User: I want to understand what makes a binder better against one target, the DUF507 domain-containing protein from the Parcubacteria group. The binder is a 92-residue minibinder, and both chains are numbered from their first residue.
Target sequence: MNSERTSLFLMANLASEVSRVLDSRNAGDKKFEVESLERANRIIDDVGRLPDMQSRKREIETLSRAIREPDISAEYLRSYFDSFVNRLLA
Starting binder: MSKKEKKFLKEVKKELLEVLKDIYKFAKKNGIGKKEAKELEKIIKEVAKNETVSKELIKKIKKVIKKLYKKYKNSELKAMIFEVAGFLVLLE

Predicted starting complex, target first:
């Protein structure tokens, strides 16, 4: 499996975990929020180490900061991943 | 295809099948997307029946989950749809 497929797969899983972080926070489910955030942080670290993502480091850093502040960044995160998944499903 | 690659794709297919079933159960339980749920049921049977997931079947899956994604803004459904999208990347 090449780096590009791996990065797309990991980005899709990141989208899933971020969706769960945002939901868990709105629902007041602190345990599930923390677990989803921990998985999201591990995924974004893995994505940042992939060869094909080295030219996109600023984009990855912006996502990483946004994920740490999900209340402030919720609209950005939703818009970012909506756009991403539309490309995957095209 | 190596034995290792065949085993990996078989495991990806197995995981894909489970998430598709979860989406189906979610749709049925919540009374949403009746038409899409019926399409999904046929797709689940076809995925379960075959050793591999054909490119034609991948297109059918994309079409159904795209309809659900556009039609319903439920966050748990979205999370499951993102998981499916990821598995389809690995199978393409």
């Amino acid at each position: 499996m090449n780096s590009e497929r791996t990065s797309l797969f990991l980005m899709a899983n990141l989208a899933s975990e971020v969706s769960r972080v945002l939901d868990s926070r709105n629902a007041g489910d602190k345990k599930f929020e923390v677990e989803s955030l921990e998985r999201a942080n591990r995924i974004i670290d893995d994505v940042g180490r992939l060869p094909d993502m080295q030219s996109r480091k600023r984009e990855i850093e912006t996502l990483s900061r946004a994920i740490r502040e999900p209340d402030i960044s919720a609209e950005y995160l939703r818009s970012y991943f909506d756009s991403f998944v539309n490309r995957l499903l095209a | 295809m190596s034995k290792k690659e065949k085993k990996f794709l078989k495991e990806v297919k197995k995981e894909l099948l489970e998430v598709l079933k979860d989406i189906y159960k979610f749709a049925k339980k919540n009374g949403i997307g009746k038409k899409e749920a019926k399409e999904l049921e046929k797709i689940i049977k076809e995925v379960a029946k075959n050793e591999t997931v054909s490119k034609e079947l991948i297109k059918k899956i994309k079409k159904v989950i795209k309809k659900l994604y556009k039609k319903y803004k439920n966050s748990e459904l979205k999370a499951m749809i993102f998981e499916v999208a990821g598995f389809l990347v690995l199978l393409e």
How does the starting design sit?

Advisor: Helices 3 and 4 of the binder do the work. Everything here, structures and binding outcomes alike, is computed from predicted interfaces; nothing has been measured.

On helix 3, the binder's K62, I65 and K66 pack on the target's L89, and K62 also hydrogen-bonds to the backbone of L88. Y69 hydrogen-bonds to D82 and packs on D82 and V85. On helix 4, F82 packs among the target's A15, S16, S19, F81 and V85. A85 rests on L88, F87 on F9, V89 on R5, L8 and L88, and L90 on M1 and F9. Two salt bridges frame this greasy middle: binder K78 with target D82, and binder E83 with target R20. The backbones of S75, A79 and E92 hydrogen-bond to S19, S16 and R5.

User: Take K66R/E83D/V89Q first. Two of these keep their charge, while V89Q swaps a greasy side chain for a polar one. What happens?

Advisor: This candidate is expected to be a weaker binder, so the working design remains the starting one. R66 still packs on the target's L89, and D83 keeps the salt bridge with R20 while adding a hydrogen bond to S16. Q89 stays on L8 and L88 but loses R5. A polar side chain among nonpolar neighbours is a plausible cost, though the three substitutions aren't separated.

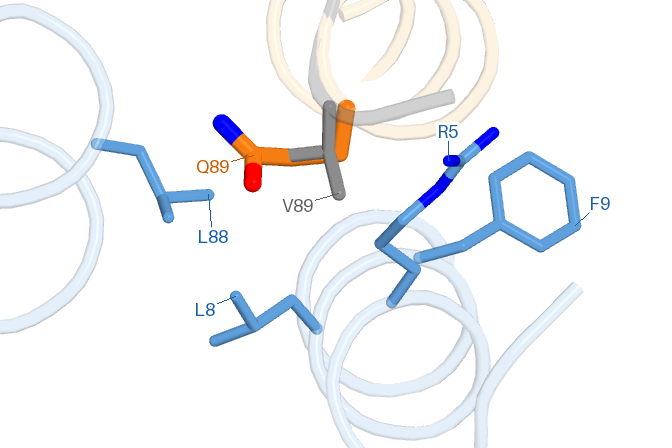
V89Q on the binder, with the old side chain in gray, the new one in orange and the target's R5, L8, F9 and L88 in blue. These views use one predicted model apiece and draw its polar contacts as dashes; only those that persist from model to model count as bonds in the text.

User: Next is E5D/V12K/A79G. Positions 5 and 12 are on helix 1, and A79 is on helix 4 against S16 and R20.

Advisor: It outperforms the working design in silico and replaces it. The contacts don't say why. Neither helix 1 residue touches the target steadily, before or after. G79 keeps its backbone hydrogen bond to the target's S16 but gives up the packing on S16 and R20. The gain belongs to the set, not to any one substitution.

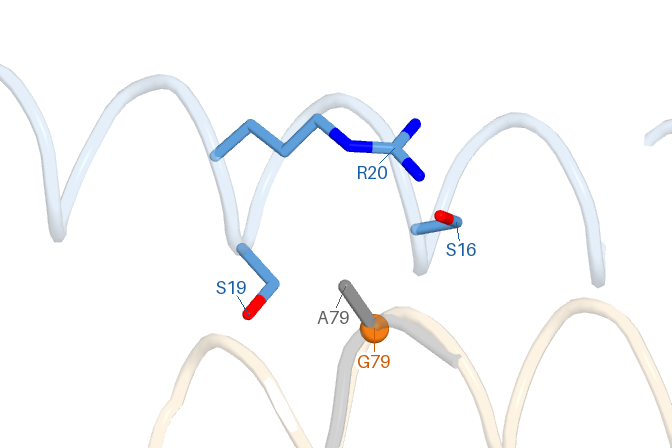
A79G on the binder, beside the target's S16, S19 and R20.

User: Now E83G alone. In the working design, E83 hydrogen-bonds to the target's S16 as well as pairing with R20. What does glycine do?

Advisor: A predicted loss, and the substitution is not kept. G83 has only slight contact with S16, and both the hydrogen bond and the salt bridge with R20 are gone. As this is a single substitution, the drop can be assigned to position 83. The likely reason is charge: glycine leaves the target's arginine without its acidic partner.

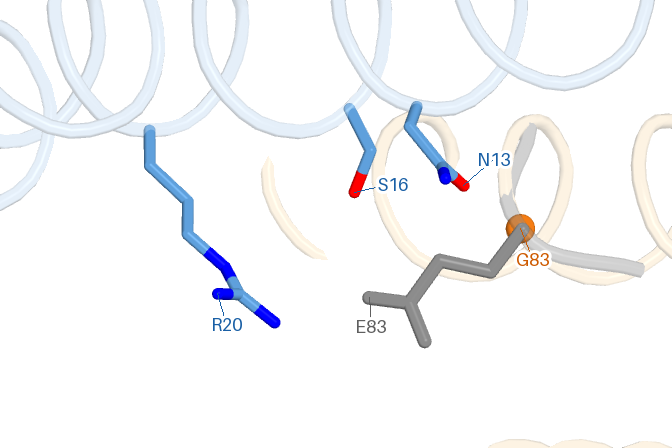
E83G on the binder, with the target's N13, S16 and R20.

User: What about K78L/E83F/V89A, which puts greasy side chains at two charged positions and trims the valine?

Advisor: By the model, this candidate is much less likely to bind, and the working design stands. L78 only grazes the target's S19 and no longer pairs with D82. F83 does find packing, on N13, S16 and R20, but can't form a salt bridge. A89 keeps L8 and loses R5 and L88. The missing negative charge opposite R20 probably contributes, though its share can't be separated from the rest.

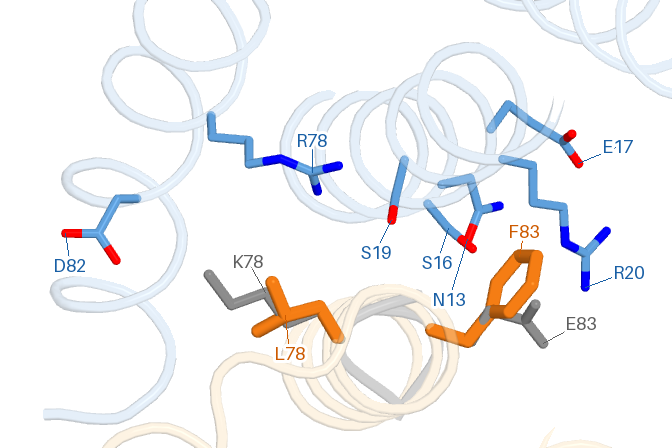
E83F and K78L on the binder, with the target's N13, S16, E17, S19, R20, R78 and D82.

User: Then A85S/G86H/V89A, three neighbours on helix 4. A85 packs on the target's L88, and G86 lies lightly against F9 and A12.

Advisor: The predicted loss is large, so none of the three is carried forward. The model doesn't place this candidate reliably, which leaves no new contacts to interpret. What is at stake is clear enough: V89 had been covering the target's R5, L8 and L88. Histidine is also far bulkier than glycine, and that may be hard to fit so near the target, but the set doesn't isolate it.

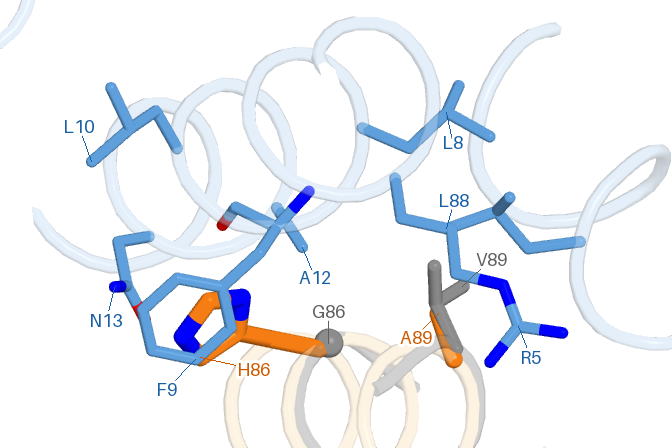
G86H and V89A laid onto the earlier design's pose, near the target's R5, L8, F9, L10, A12, N13 and L88.

User: Try V89I by itself. It adds just one carbon and stays greasy.

Advisor: It underperforms badly in silico, and V89 stays. The contacts don't account for the size of the drop. I89 still packs on the target's R5, L8 and L88, and its backbone even gains a hydrogen bond to R5. The one recorded loss is elsewhere, where the binder's F87 no longer packs on F9. The lesson is narrow: this position tolerates isoleucine poorly in the prediction, even with its own contacts intact.

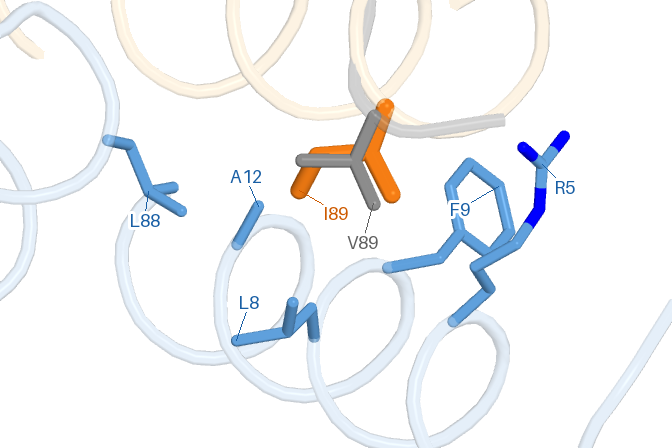
V89I on the binder, with the target's R5, L8, F9, A12 and L88.

User: And A85L alone? The alanine touches only L88, so leucine could reach further.

Advisor: It does reach further, yet the candidate is expected to be a far weaker binder and is set aside. L85 packs on the target's V85, L88 and L89, where A85 had only L88. More greasy contact would normally look helpful, and nothing in the contacts explains the fall. In this version of the binder, at least, a fuller contact list at position 85 doesn't bring a better prediction.

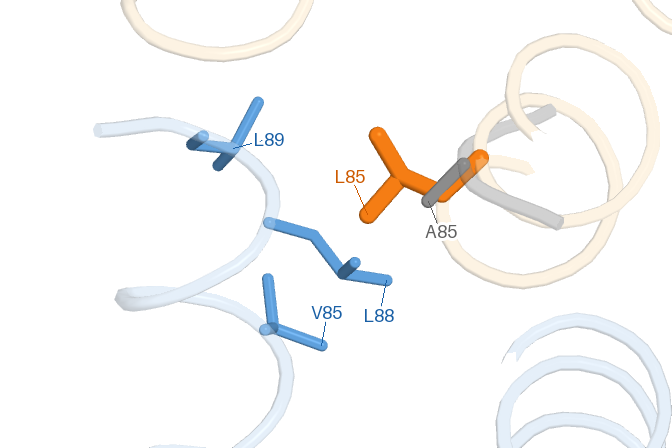
A85L on the binder, with the target's V85, L88 and L89.

User: Next, I65V/Y69D/K78R/L90Q, spread over helices 3 and 4.

Advisor: A large predicted loss; the working design is unchanged. V65 still packs on the target's L89, and R78 keeps the salt bridge with D82. The damage shows elsewhere. D69 loses the tyrosine's hydrogen bond to D82 and nearly all its packing, while Q90 keeps F9 but drops M1. E83 also loses its hydrogen bond to S16. One plausible factor is that D69 brings a negative charge towards the target's own D82, but four substitutions came together.

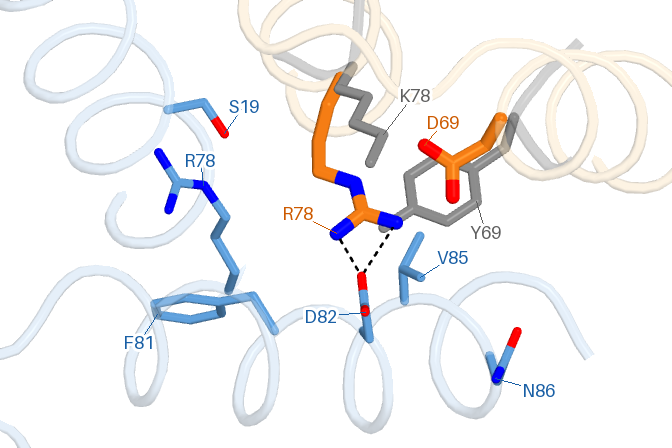
K78R and Y69D on the binder, with the target's S19, R78, F81, D82, V85 and N86.

User: How about E83P/G86A/V89T, all on helix 4?

Advisor: Much less likely to bind, by the model, so it isn't adopted. There are gains: A86 packs on the target's L8 and F9, and the binder's F82 and L90 pick up extra packing. Against that, P83 makes only faint contact with A12 and S16, T89 loses R5, and E92 loses its backbone hydrogen bond to R5. Proline carries no charge to pair with R20, which may be part of the cost.

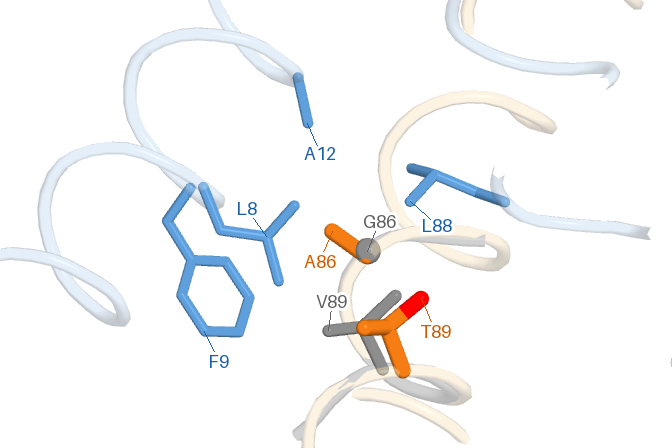
V89T and G86A, with the old binder laid onto the new pose, near the target's L8, F9, A12 and L88.

User: K78Q on its own, then. It removes the positive charge facing the target's D82.

Advisor: The prediction hardly moves, and the working design keeps K78. Q78 makes no steady contact with the target, so the salt bridge with D82 disappears at almost no predicted cost. The inference is that this charge pair adds little here, perhaps because it is exposed to water. A drawn salt bridge isn't always an important one.

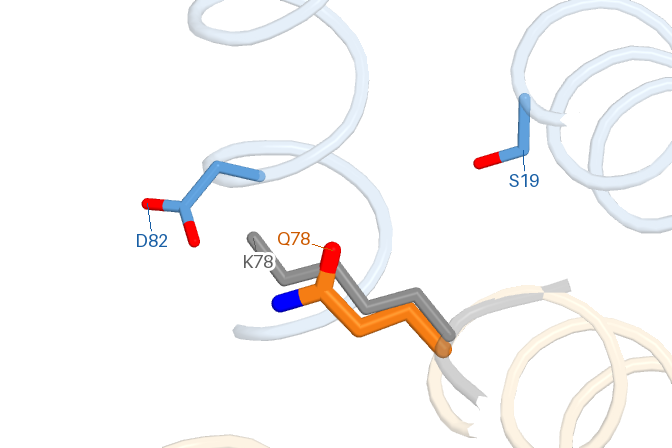
K78Q on the binder, with the target's S19 and D82.

User: Now F82W/L90N/E92S. F82 sits among A15, S16, S19 and V85, L90 covers M1 and F9, and E92 holds R5 through its backbone.

Advisor: This candidate is predicted to bind far more weakly, and nothing is carried forward. Its placement is too uncertain for the new contacts to be read. Asparagine is polar where L90 had been covering nonpolar M1 and F9 on the target, a likely handicap. Tryptophan's larger bulk at 82 may matter too, but the candidate can't separate them.

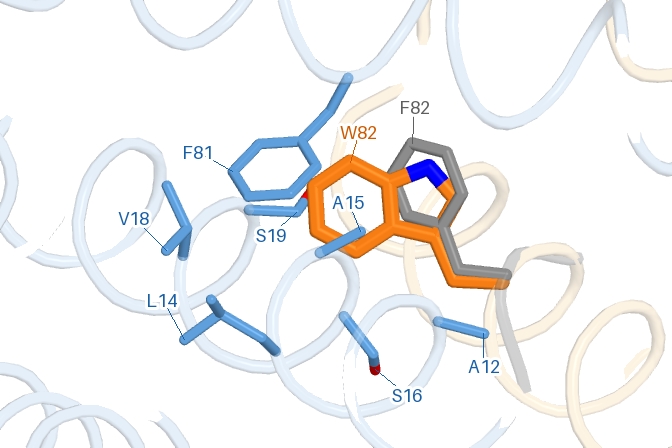
F82W laid onto the earlier design's pose, near the target's A12, L14, A15, S16, V18, S19 and F81.

User: Consider V19K/E76K/F82Y/A85L. The leucine at 85 returns, this time with company.

Advisor: A predicted gain, and this becomes the working design. Y82 keeps all of F82's packing, on the target's A15, S16, S19 and V85. L85 again packs on V85, L88 and L89, and V89 gains a backbone hydrogen bond to R5. K76 lies at the edge of D23, with a positive charge where E76 had a negative one, which may help. K19 has no steady contact. Since A85L alone fares so poorly in the earlier background, its effect evidently depends on its surroundings.

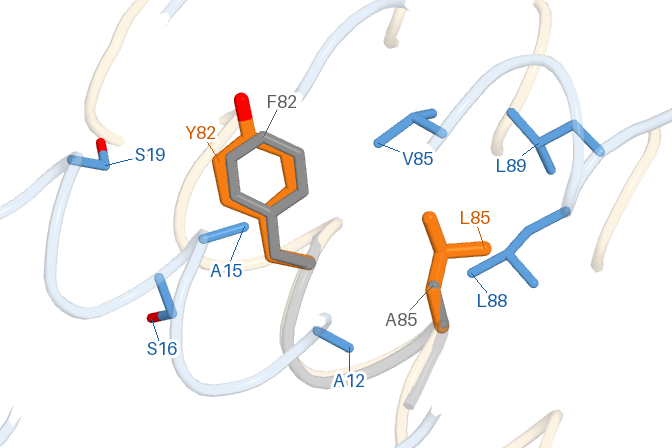
F82Y and A85L on the binder, with the target's A12, A15, S16, S19, V85, L88 and L89.

User: K66W alone next: on helix 3, a lysine lying on the target's L89 becomes a large aromatic.

Advisor: It is expected to be a stronger binder, and W66 joins the working design. The lysine touched only L89; the tryptophan packs on V85, N86, L89 and A90. Y69 also gains packing on D82, while F87 loses F9 and V89 loses L88. The broad aromatic surface probably suits this largely nonpolar end of the target, and as a single substitution it earns the credit.

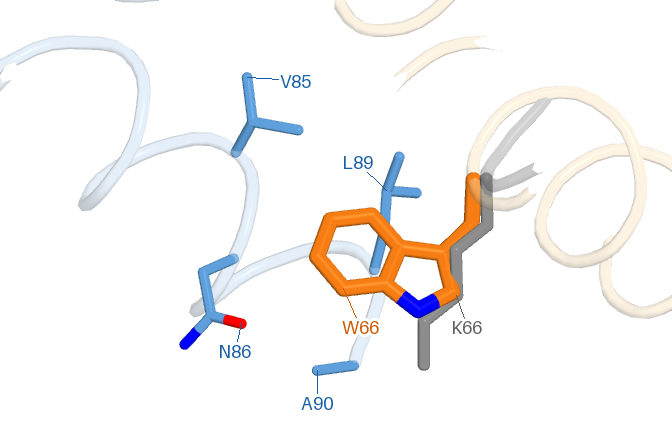
K66W on the binder, with the target's V85, N86, L89 and A90.

User: Then K76R/L85I/L90F, three fairly conservative swaps on helix 4.

Advisor: It underperforms the working design, which stays in place. Little in the contacts shows why. R76 skims D23 just as K76 did, F90 packs on the target's M1 and F9 as L90 did, and I85 keeps V85 and L89 while adding A12. The loss can't be pinned on any one of them.

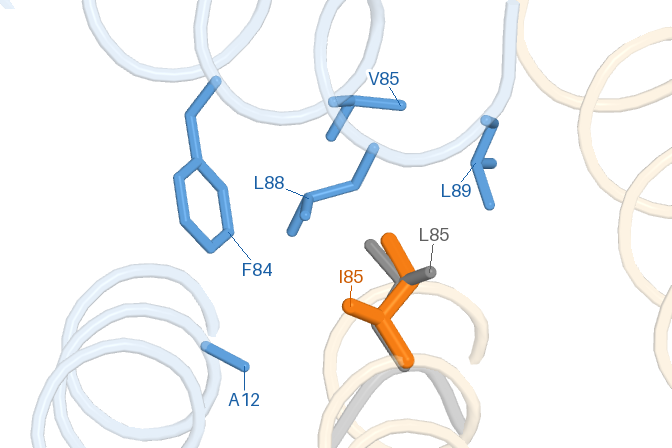
L85I on the binder, with the target's A12, F84, V85, L88 and L89.

User: E83G comes up again, now in the improved background. Does the position still matter?

Advisor: Yes: another predicted loss, and E83 is retained. G83 has no steady contact, so the hydrogen bond to the target's S16 and the salt bridge with R20 both go, and I65 stops packing on L89. The same substitution falls short in two backgrounds, which strengthens the inference that R20 calls for an acidic partner.

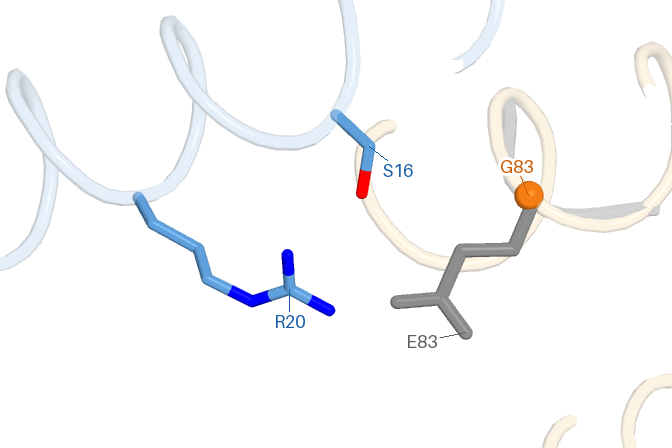
E83G on the binder in the later background, with the target's S16 and R20.

User: What of T52E/G79K/L85I? T52 is in a loop, and G79 only brushes S16 and S19.

Advisor: This one is more likely to bind, by the model, and it becomes the working design. K79 packs on the target's S19 and R20 and forms a salt bridge with D23. I85 packs on V85, L88 and L89, and Y82 gives up S19. E52 touches nothing steadily. The new pairing of opposite charges at K79 is the most visible candidate for the gain, though the three substitutions aren't tested apart.

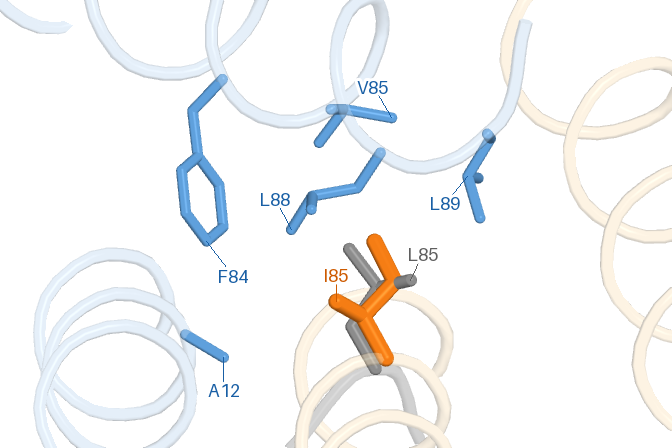
L85I on the binder in the later background, with the target's A12, F84, V85, L88 and L89.

User: S75T/I81V/I85V makes small changes along helix 4. How does it do?

Advisor: Far worse in the prediction, so the working design holds. T75 packs on the target's D23 but loses the hydrogen bond S75 made to it. V81 has the same slight contact with L89 as before. V85 keeps L88 and L89 but lets go of the target's V85, probably because valine is shorter than isoleucine. E83 loses its salt bridge with R20 as well. How the blame divides is unknown.

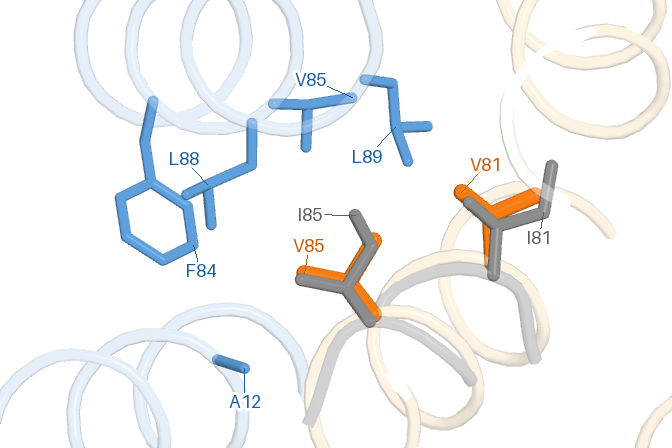
I85V and I81V on the binder, with the target's A12, F84, V85, L88 and L89.

User: Next, K62F/Y82I/L90E.

Advisor: A steep predicted loss, and all three are dropped. With no dependable placement, the new contacts can't be described. The old ones were K62 on the target's L89, Y82 on A15, S16 and V85, and L90 on M1 and F9. Placing a charged glutamate where leucine covered nonpolar residues is a likely problem, but not a proven culprit.

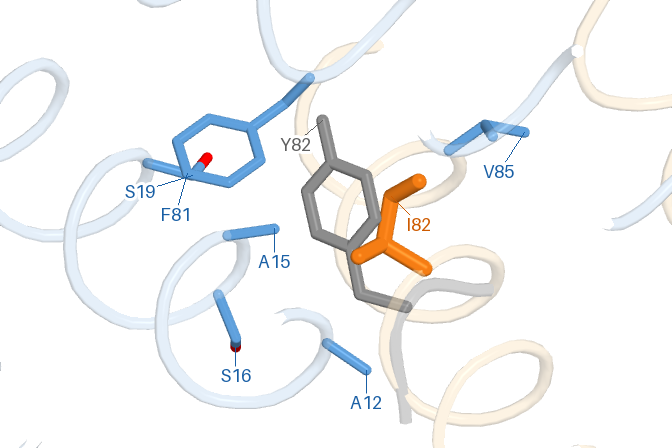
Y82I laid onto the earlier design's pose, near the target's A12, A15, S16, S19, F81 and V85.

User: And K62E alone?

Advisor: It is expected to be a far weaker binder, and K62 stays. The model again gives no trustworthy placement. K62 had been packing on the target's L89; glutamate is shorter and reverses the charge, and either could be responsible. Being a single substitution, it does show that the prediction is sensitive to this position.

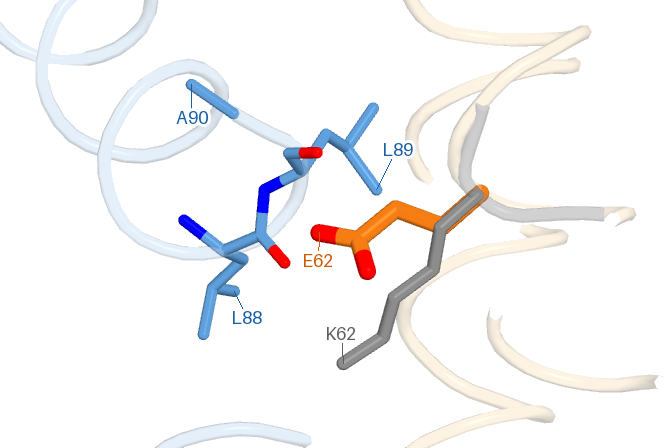
K62E laid onto the earlier design's pose, near the target's L88, L89 and A90.

User: Which design comes out on top overall?

Advisor: The one that takes on T52E/G79K/L85I. Relative to the starting design it carries E5D, V12K, V19K, T52E, K66W, E76K, A79K, F82Y and A85I, and its predicted gain over that start is large.
Final binder: MSKKDKKFLKEKKKELLEKLKDIYKFAKKNGIGKKEAKELEKIIKEVAKNEEVSKELIKKIKKVIWKLYKKYKNSKLKKMIYEVIGFLVLLE

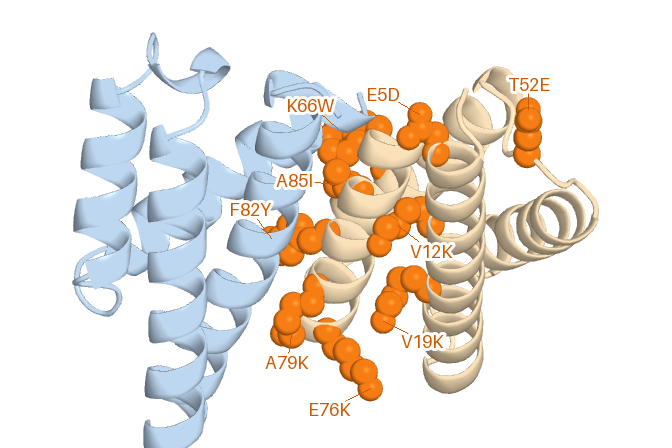
The whole final complex, with the target in pale blue, the binder in pale orange and the side chains that differ from the start as orange spheres.

User: So what does this target want from a binder?

Advisor: The predictions favor a greasy centre with well-placed charges around it. On helix 3, a broad aromatic at 66 covers the target's V85, N86, L89 and A90, and has the clearest support of any gain. Lysine should stay at 62, since glutamate alone is heavily penalized. Y69 is worth keeping for D82 and V85, though its only replacement, aspartate, came in a group.

On helix 4, position 83 needs an acid for R20, and glutamate is the safest choice: glycine loses twice on its own, and aspartate, phenylalanine and proline all appear in losing sets. Position 89 favors valine; isoleucine fails alone, and glutamine, alanine and threonine fail in company. Leucine at 90 suits M1 and F9, with every replacement so far in a losing set. An aromatic such as tyrosine or phenylalanine fits at 82, while tryptophan and isoleucine occur only in sets that fall far short. Lysine at 79 can reach D23, a promising but unisolated gain. Position 85 depends on context: leucine loses alone yet features in a gain, and isoleucine appears on both sides.

The things to avoid are polar or acidic side chains over the nonpolar patch, and losing the negative charge opposite R20. It also pays not to judge by contacts alone: the K78 salt bridge can go at almost no predicted cost, while A85L adds packing and still drops sharply in the early background.